Mutating an antibody Fv against a DUF982 protein

The starting design is an antibody Fv, a pair of heavy and light variable domains, modelled against a DUF982 domain-containing protein from Starkeya sp. ORNL1.

Target: MAQIRMNPVMVCEDNGFMRTLADVEGAALFMLHQWPRRYRGTKLHIAAQLAALAAMEGSGVGTPEEFRDAFIEAAGEADILTSIEKRRVARISQQRAVKR

Starting design: VH: EVQLQESGPSLVKPSQTLSLTCSVTGDFLEIDLYSWIRKFPGNKLEYMGYILGTGSTVYHPSLKSRISITRDTSKNQYYLQLNSVTTEDTATYYCARSLGDYWGQGTSVTVSS VL: DIVLTQSPATLSVTPGDSVSLSCRASQSVGKYLHWYQQKSHESPRLLIKYASILESGIPSRFSGSGSGTDFTLSINSVETEDFGMYFCQQFKSIQFTFGGGTKLEIK

Structure prediction before any mutation:
């Protein structure tokens, strides 16, 4: 199956190194194997995993972009986003608030 | 091809624990979900809960105090435990996978004195 | 919990009729809704994914439509093998729920 690309997200690994996640499966496996234990099984962590399954099904309804958004929310809760990603999330939240 | 099969007792006494096994052919996918669903007399379905590849579980709120879903990936099995059963737990129990793509054949469980 | 209300509860038809089954959600589920068929003594079978996508192996007389809160399963020219129960199920929320079902029966 072809790799499902998404706009990259940079996260902090538990070893202190940065990792760039640019495909749905890679980010989903990160959620399985490298997620901080304290934040496993939260509503956001579960929601991001469901969004990954929807995106990987290939139906077109679940999109890589929807997964990326859900992943970023969960990663923000888990405090593993880089400073750059935190600023991007803040801009997106302001855009959504203005649109409403 | 993925196949699922439920196994366990067909008769359980009130106040006991119902324990069921779902056997899955092939390897567990790390990125998938594995569910338990039941059908009551009267043709009503209830999504009891599911377990994700991470081991995280989500349970129906009315069952949360007495349900447990677990897995053993080395055996390609996942399990349902339902504690303190009553006659209201009489149902056909199904295991399912991948948001309903795959279903077991179902196992009928009666809770009776 | 997102409540799914299916109507009618029972639908009596003659083979050859075309029918529509309704599923209404208490809040928006987008397109995150599946339809299942369950015949007597069988396991449920997935018919329609994501409100409108026909599952592989399902006859083309089945179709689904809707988004948000109002969903319809349509059967064009009901066949005798179509009688049984039909359920909708949402997975927008992490708490998955089923509708109460519609029984399709012969008139």
């Amino acid at each position: 199956m072809a790799q499902i690309r998404m706009n990259p997200v940079m996260v902090c690994e538990d070893n202190g190194f940065m990792r760039t996640l640019a495909d749905v499966e890679g980010a989903a496996l990160f959620m399985l194997h490298q997620w901080p234990r304290r934040y496993r099984g939260t509503k956001l962590h579960i929601a991001a995993q469901l969004a990954a399954l929807a995106a990987m099904e290939g139906s077109g309804v679940g999109t890589p972009e929807e997964f990326r958004d859900a992943f970023i929310e969960a990663a923000g809760e888990a405090d593993i986003l880089t400073s750059i990603e935190k600023r991007r999330v803040a801009r997106i939240s302001q855009q959504r608030a203005v649109k409403r | 091809e993925v196949q699922l099969q439920e196994s366990g007792p067909s008769l359980v006494k009130p106040s006991q624990t119902l324990s069921l096994t779902c056997s899955v052919t092939g390897d567990f996918l790390e990125i998938d979900l594995y569910s338990w669903i039941r059908k009551f007399p009267g043709n009503k379905l209830e999504y009891m809960g599911y377990i994700l590849g991470t081991g995280s579980t989500v349970y129906h709120p009315s069952l949360k105090s007495r349900i447990s879903i677990t897995r053993d990936t080395s055996k390609n099995q996942y399990y349902l435990q339902l504690n303190s059963v009553t006659t209201e737990d009489t149902a056909t129990y199904y295991c399912a996978r991948s948001l309903g793509d795959y279903w077991g054949q179902g196992t009928s469980v009666t809770v009776s004195s | 919990d997102i409540v799914l209300t299916q109507s009618p509860a029972t639908l009596s038809v003659t083979p050859g009729d075309s029918v529509s089954l309704s599923c209404r959600a208490s809040q928006s589920v987008g397109k995150y809704l599946h339809w299942y068929q369950q015949k007597s003594h069988e396991s449920p079978r997935l018919l329609i994914k994501y409100a409108s996508i026909l599952e592989s192996g399902i006859p083309s007389r089945f179709s689904g439509s809707g988004s948000g809160t109002d969903f319809t399963l349509s059967i064009n020219s009901v066949e005798t093998e179509d009688f049984g129960m039909y359920f909708c199920q949402q997975f927008k929320s992490i708490q998955f729920t089923f509708g109460g079902g519609t029984k399709l029966e012969i008139k």

Binder residues carry the prefix H: or L: and are numbered sequentially along each chain, not by an antibody scheme. Residues without a prefix belong to the target.

The Fv sits on a mostly helical surface. In CDR-H1, H:Ile31 rests against Ala28, Leu29, Leu53 and Met56, while CDR-H2 covers Leu32, Ile46 and Gln49. CDR-L3 meets the helix running from Lys43 to Leu50, and CDR-L2 lies over Glu57, Ser59 and Val61.

Each mutant is made from, and compared with, the best design so far, called the template. All structures and outcomes here come from modelling, and none has been checked by experiment.

1. What does H:G100N do in CDR-H3? Prediction: The calculation favors it. Neither glycine nor asparagine keeps a steady contact with the target, so contacts do not explain the gain. Asparagine may restrict the loop's flexibility. This mutant becomes the template.

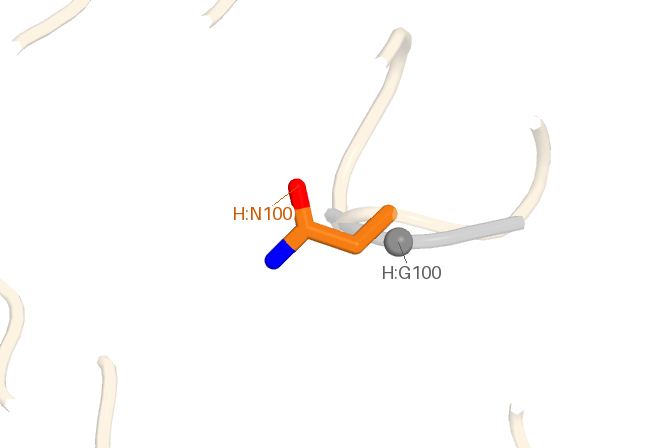
H:G100N has no target residue close enough to draw; in these close-ups the old side chain is gray, the new one orange and the target blue. The close-ups each come from a single predicted structure, whose polar contacts are dashed; the text goes by what most predictions agree on, which may be fewer bonds.

2. How does H:L33M fare in CDR-H1? Prediction: The calculation rates it about level with the template, which stays. Methionine leans on Leu53 as leucine does, suggesting that either sizeable nonpolar side chain can serve.

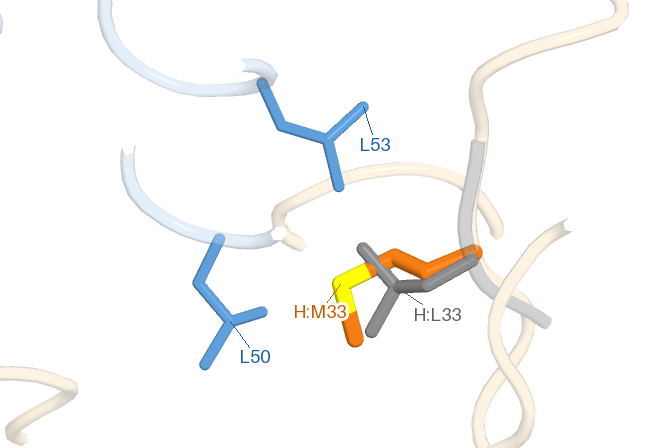
H:L33M with the target's Leu50 and Leu53.

3. What happens with L:Y50D in CDR-L2? Prediction: It is strongly disfavored. The tyrosine hydrogen-bonds to Glu57 and lies against Glu57, Ser59 and Val61, whereas the mutant cannot be placed reliably on the target. Aspartate probably costs twice, removing the ring and bringing a negative charge toward a glutamate.

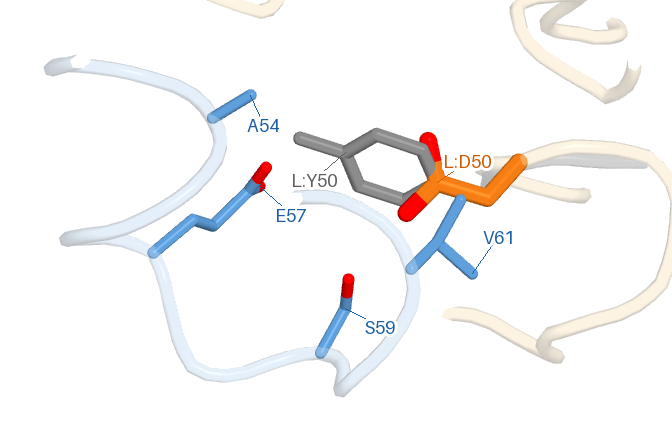
L:Y50D laid onto the template's pose, with the target's Ala54, Glu57, Ser59 and Val61.

4. What is the effect of H:V58H in CDR-H2? Prediction: The calculation has no real preference, and valine stays. Histidine gives up valine's contact with Ile46, but H:Tyr50 now touches that residue, which may make up for the loss.

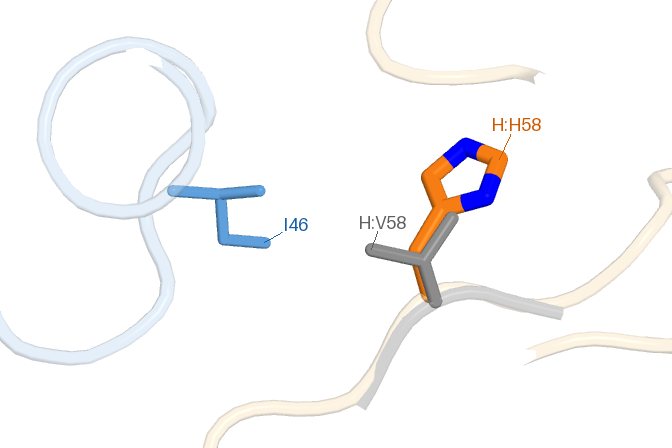
H:V58H with the target's Ile46.

5. What about L:F91I in CDR-L3? Prediction: This mutant is favored and becomes the template. Neither side chain touches the target steadily, but L:Tyr32 gains a contact with Val61. The benefit may be indirect, with the smaller residue letting nearby side chains settle differently.

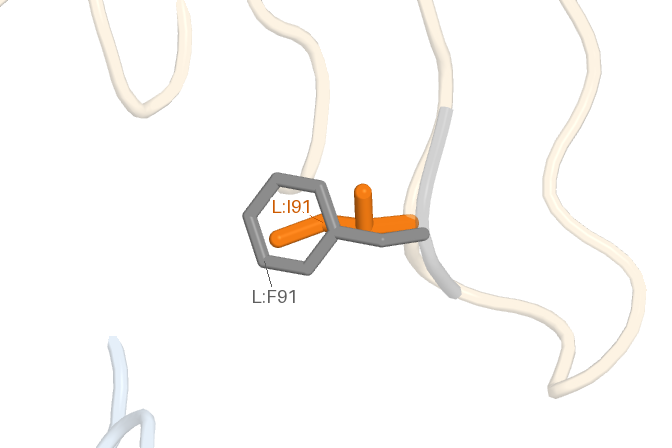
L:F91I, with no target residue near enough to be drawn.

6. How does H:T54D play out in CDR-H2? Prediction: The calculation favors it, and it is carried forward. Threonine touches Leu32 and Gln49 and hydrogen-bonds to the latter, while aspartate keeps only the Leu32 contact. That does not account for the gain. Attraction to nearby Arg40 is conceivable, though no salt bridge appears.

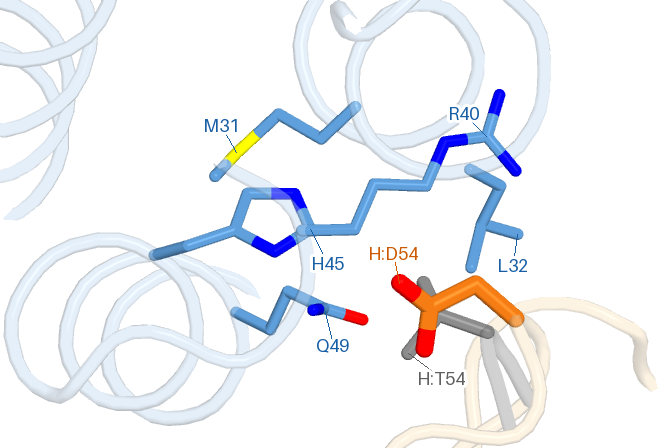
H:T54D with the target's Met31, Leu32, Arg40, His45 and Gln49.

7. What does H:S56G do in the same loop? Prediction: It is disfavored. In the current template, serine hydrogen-bonds to the backbone of Gly41 and rests against Ile46. Glycine has no side chain to do either, a likely reason for the drop.

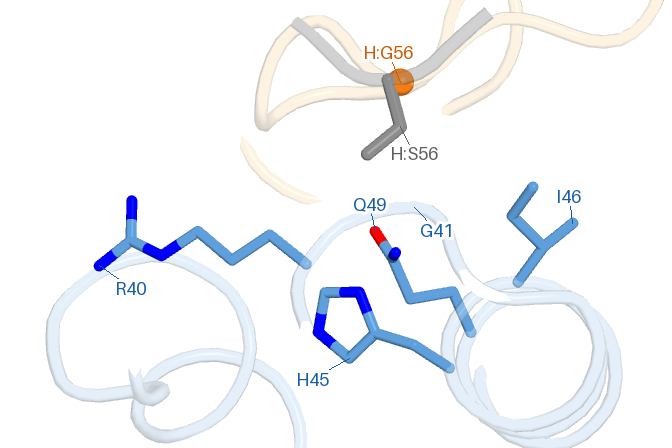
H:S56G with the target's Arg40, Gly41, His45, Ile46 and Gln49.

8. How does H:D54S compare? Prediction: Serine is disfavored, so aspartate stays. The hydrogen bond to Gln49 returns, but the Leu32 contact goes. Both threonine and serine make that bond and both trail aspartate, suggesting that it matters less than something aspartate supplies, perhaps its charge.

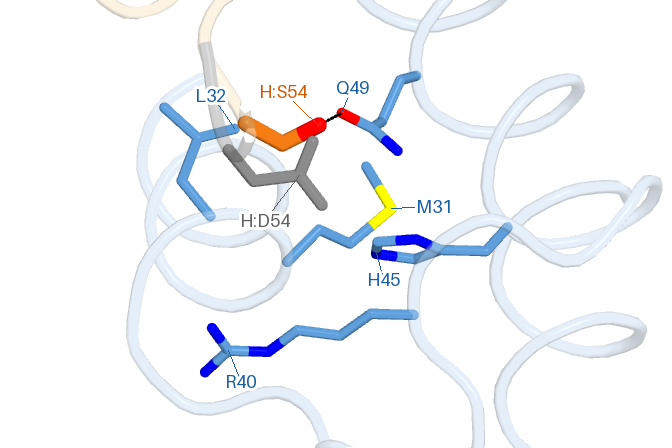
H:D54S with the target's Met31, Leu32, Arg40, His45 and Gln49.

9. What does L:Y50D do on the current template? Prediction: Once again the calculation strongly disfavors it. Without the tyrosine's hydrogen bond to Glu57 and its cover of Ser59 and Val61, no dependable binding geometry emerges. The mutations adopted since the earlier attempt do not compensate.

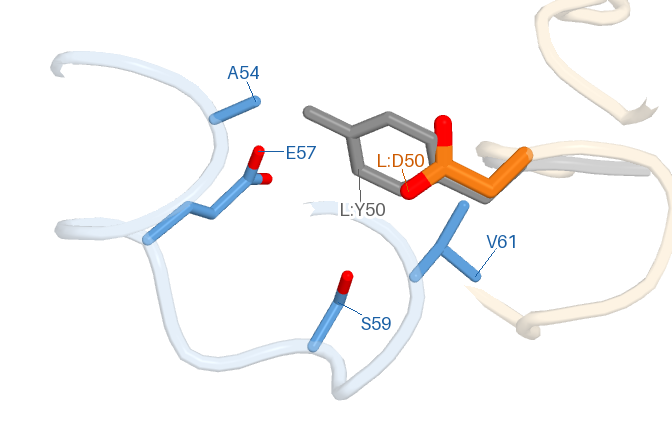
L:Y50D laid onto the template's pose, beside the target's Ala54, Glu57, Ser59 and Val61.

10. What follows from H:I31Y in CDR-H1? Prediction: The mutant is heavily disfavored. Isoleucine nestles among Glu25, Ala28, Leu29, Leu53 and Met56, while tyrosine holds no steady contact. H:Glu30 also loses its hydrogen bond to His33, H:Tyr50 leaves Leu50, and H:Ser56 leaves Ile46. The ring seems too bulky for this spot, unsettling both heavy-chain loops.

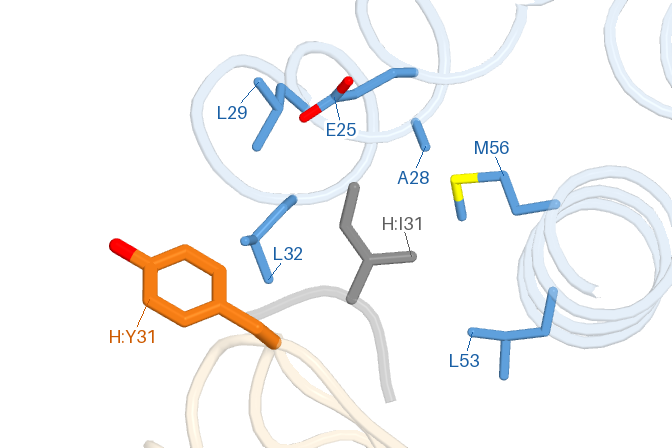
H:I31Y with the target's Glu25, Ala28, Leu29, Leu32, Leu53 and Met56.

11. And L:F96Y in CDR-L3? Prediction: It is strongly disfavored. Phenylalanine sits against Leu50, but the mutant Fv shifts on the target and its tyrosine only grazes Thr20. The shift also separates H:Asp101 from the like-charged Glu57, without rescuing the design. The added hydroxyl probably fits poorly against the nonpolar leucine.

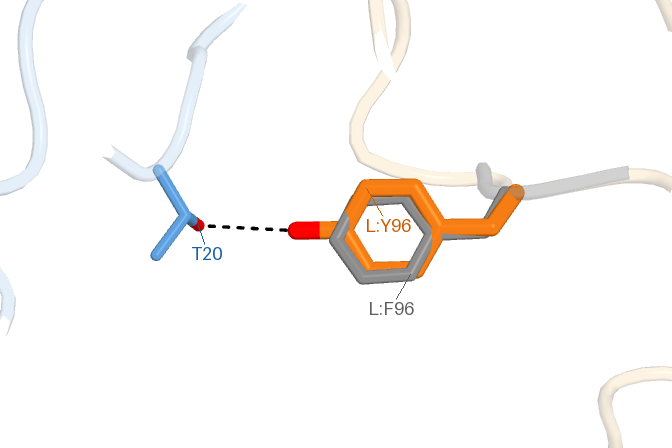
L:F96Y with the template laid onto the mutant's pose, showing the target's Thr20.

12. How does H:L33S fare in CDR-H1? Prediction: The calculation disfavors it by a wide margin. Leucine contacts Leu53, while the serine mutant has no trustworthy placement. Since methionine is tolerated, the position appears to need nonpolar bulk, which small, polar serine lacks.

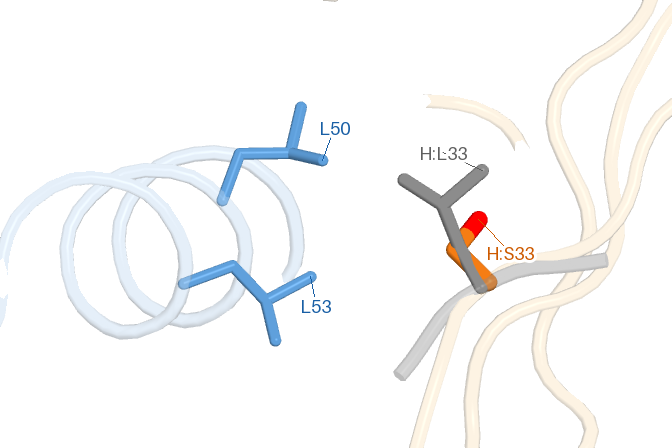
H:L33S with the target's Leu50 and Leu53.

13. What is the effect of H:S56K in CDR-H2? Prediction: Lysine is disfavored. It reaches Arg40 and Gly41 but gives up serine's backbone hydrogen bond and Ile46 contact, and H:Leu52 loses touch with Gln49. Glycine forfeits the same serine interactions, suggesting a shared cause. A positive charge beside Arg40 may add to the cost.

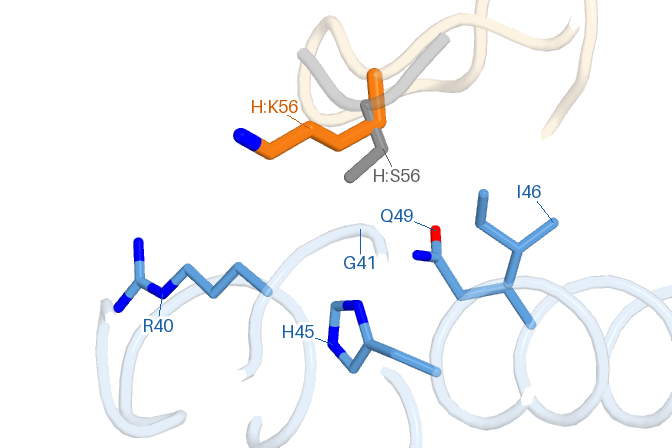
H:S56K with the target's Arg40, Gly41, His45, Ile46 and Gln49.

14. What does H:I31V do in CDR-H1? Prediction: The calculation is essentially indifferent, and isoleucine stays. Valine retains Ala28, Leu29, Leu53 and Met56, dropping only Glu25. Taken with the tyrosine result, this suggests that a compact fit to the nonpolar patch is what counts.

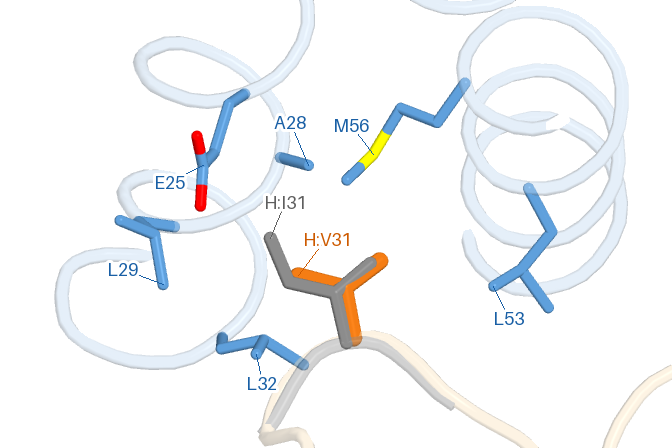
H:I31V with the target's Glu25, Ala28, Leu29, Leu32, Leu53 and Met56.

15. What happens with H:L52N in CDR-H2? Prediction: This one is strongly disfavored. Leucine lies across Ile46 and Gln49, and with asparagine the model cannot position the Fv with confidence. The side chains are similar in size, so the polar amide beside Ile46 is the likely problem.

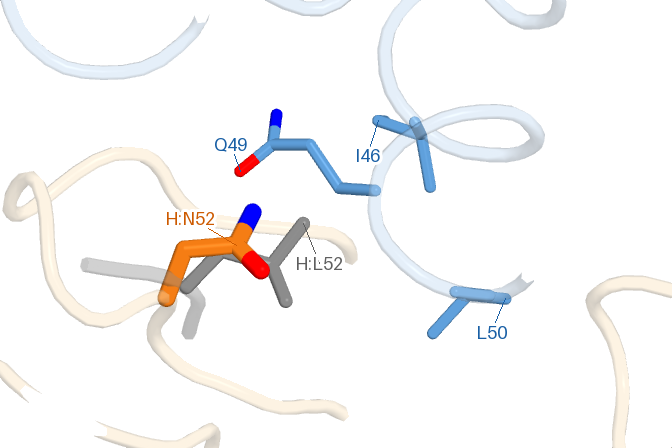
H:L52N laid onto the template's pose, with the target's Ile46, Gln49 and Leu50.

16. How does L:I94K play out in CDR-L3? Prediction: The calculation disfavors it. Isoleucine spans Lys43, Ile46, Ala47 and Leu50, whereas lysine keeps only Ile46. A long, charged side chain probably covers this helix face poorly, and Lys43 may repel it.

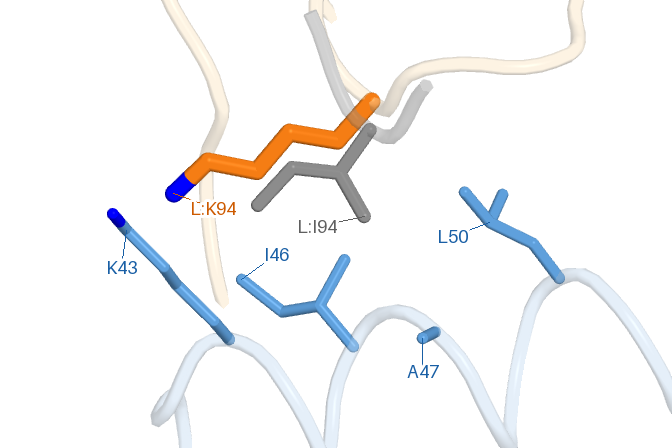
L:I94K with the target's Lys43, Ile46, Ala47 and Leu50.

The best design overall is mutant 6, carrying H:T54D + H:G100N + L:F91I. The calculation strongly favors it over the starting design and models its interface with confidence.

Final design: VH: EVQLQESGPSLVKPSQTLSLTCSVTGDFLEIDLYSWIRKFPGNKLEYMGYILGDGSTVYHPSLKSRISITRDTSKNQYYLQLNSVTTEDTATYYCARSLNDYWGQGTSVTVSS VL: DIVLTQSPATLSVTPGDSVSLSCRASQSVGKYLHWYQQKSHESPRLLIKYASILESGIPSRFSGSGSGTDFTLSINSVETEDFGMYFCQQIKSIQFTFGGGTKLEIK

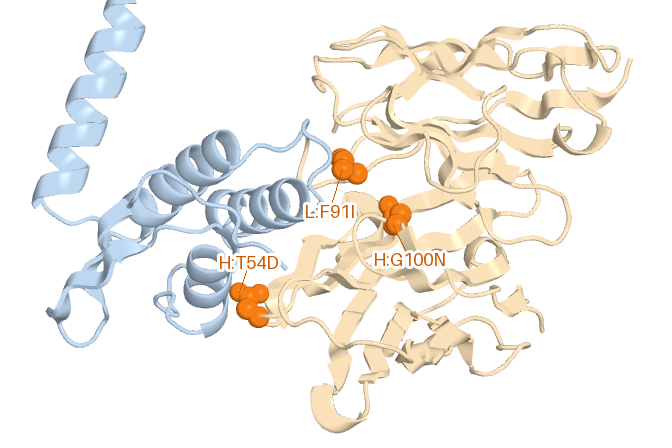
The final complex, with the target pale blue, the binder pale orange and the side chains that differ from the start as orange spheres.

Against this target, the predictions favor nonpolar side chains on the helical face. That means compact isoleucine or valine at H:31, leucine or methionine at H:33 against Leu53, and H:Leu52, L:Ile94 and L:Phe96 along the stretch from Ile46 to Leu50. H:58 is more forgiving, accepting valine or histidine.

Around that face, they favor L:Tyr50 with its ring and hydrogen bond to Glu57, H:Ser56 with its hydroxyl on the Gly41 backbone, and aspartate at H:54. H:Asn100 and L:Ile91 are preferred despite having no steady contact of their own. The final model also has H:Glu30 hydrogen-bonded to His33, L:Tyr32 hydrogen-bonded to Glu66 and a salt bridge from L:Lys49 to Glu57, though no mutant probes these positions.

The changes to avoid, according to the predictions, are a bulky ring at H:31, aspartate at L:50, glycine or lysine at H:56, and polar or charged groups at H:33, H:52, L:94 and L:96, where even an added hydroxyl can displace the modelled Fv.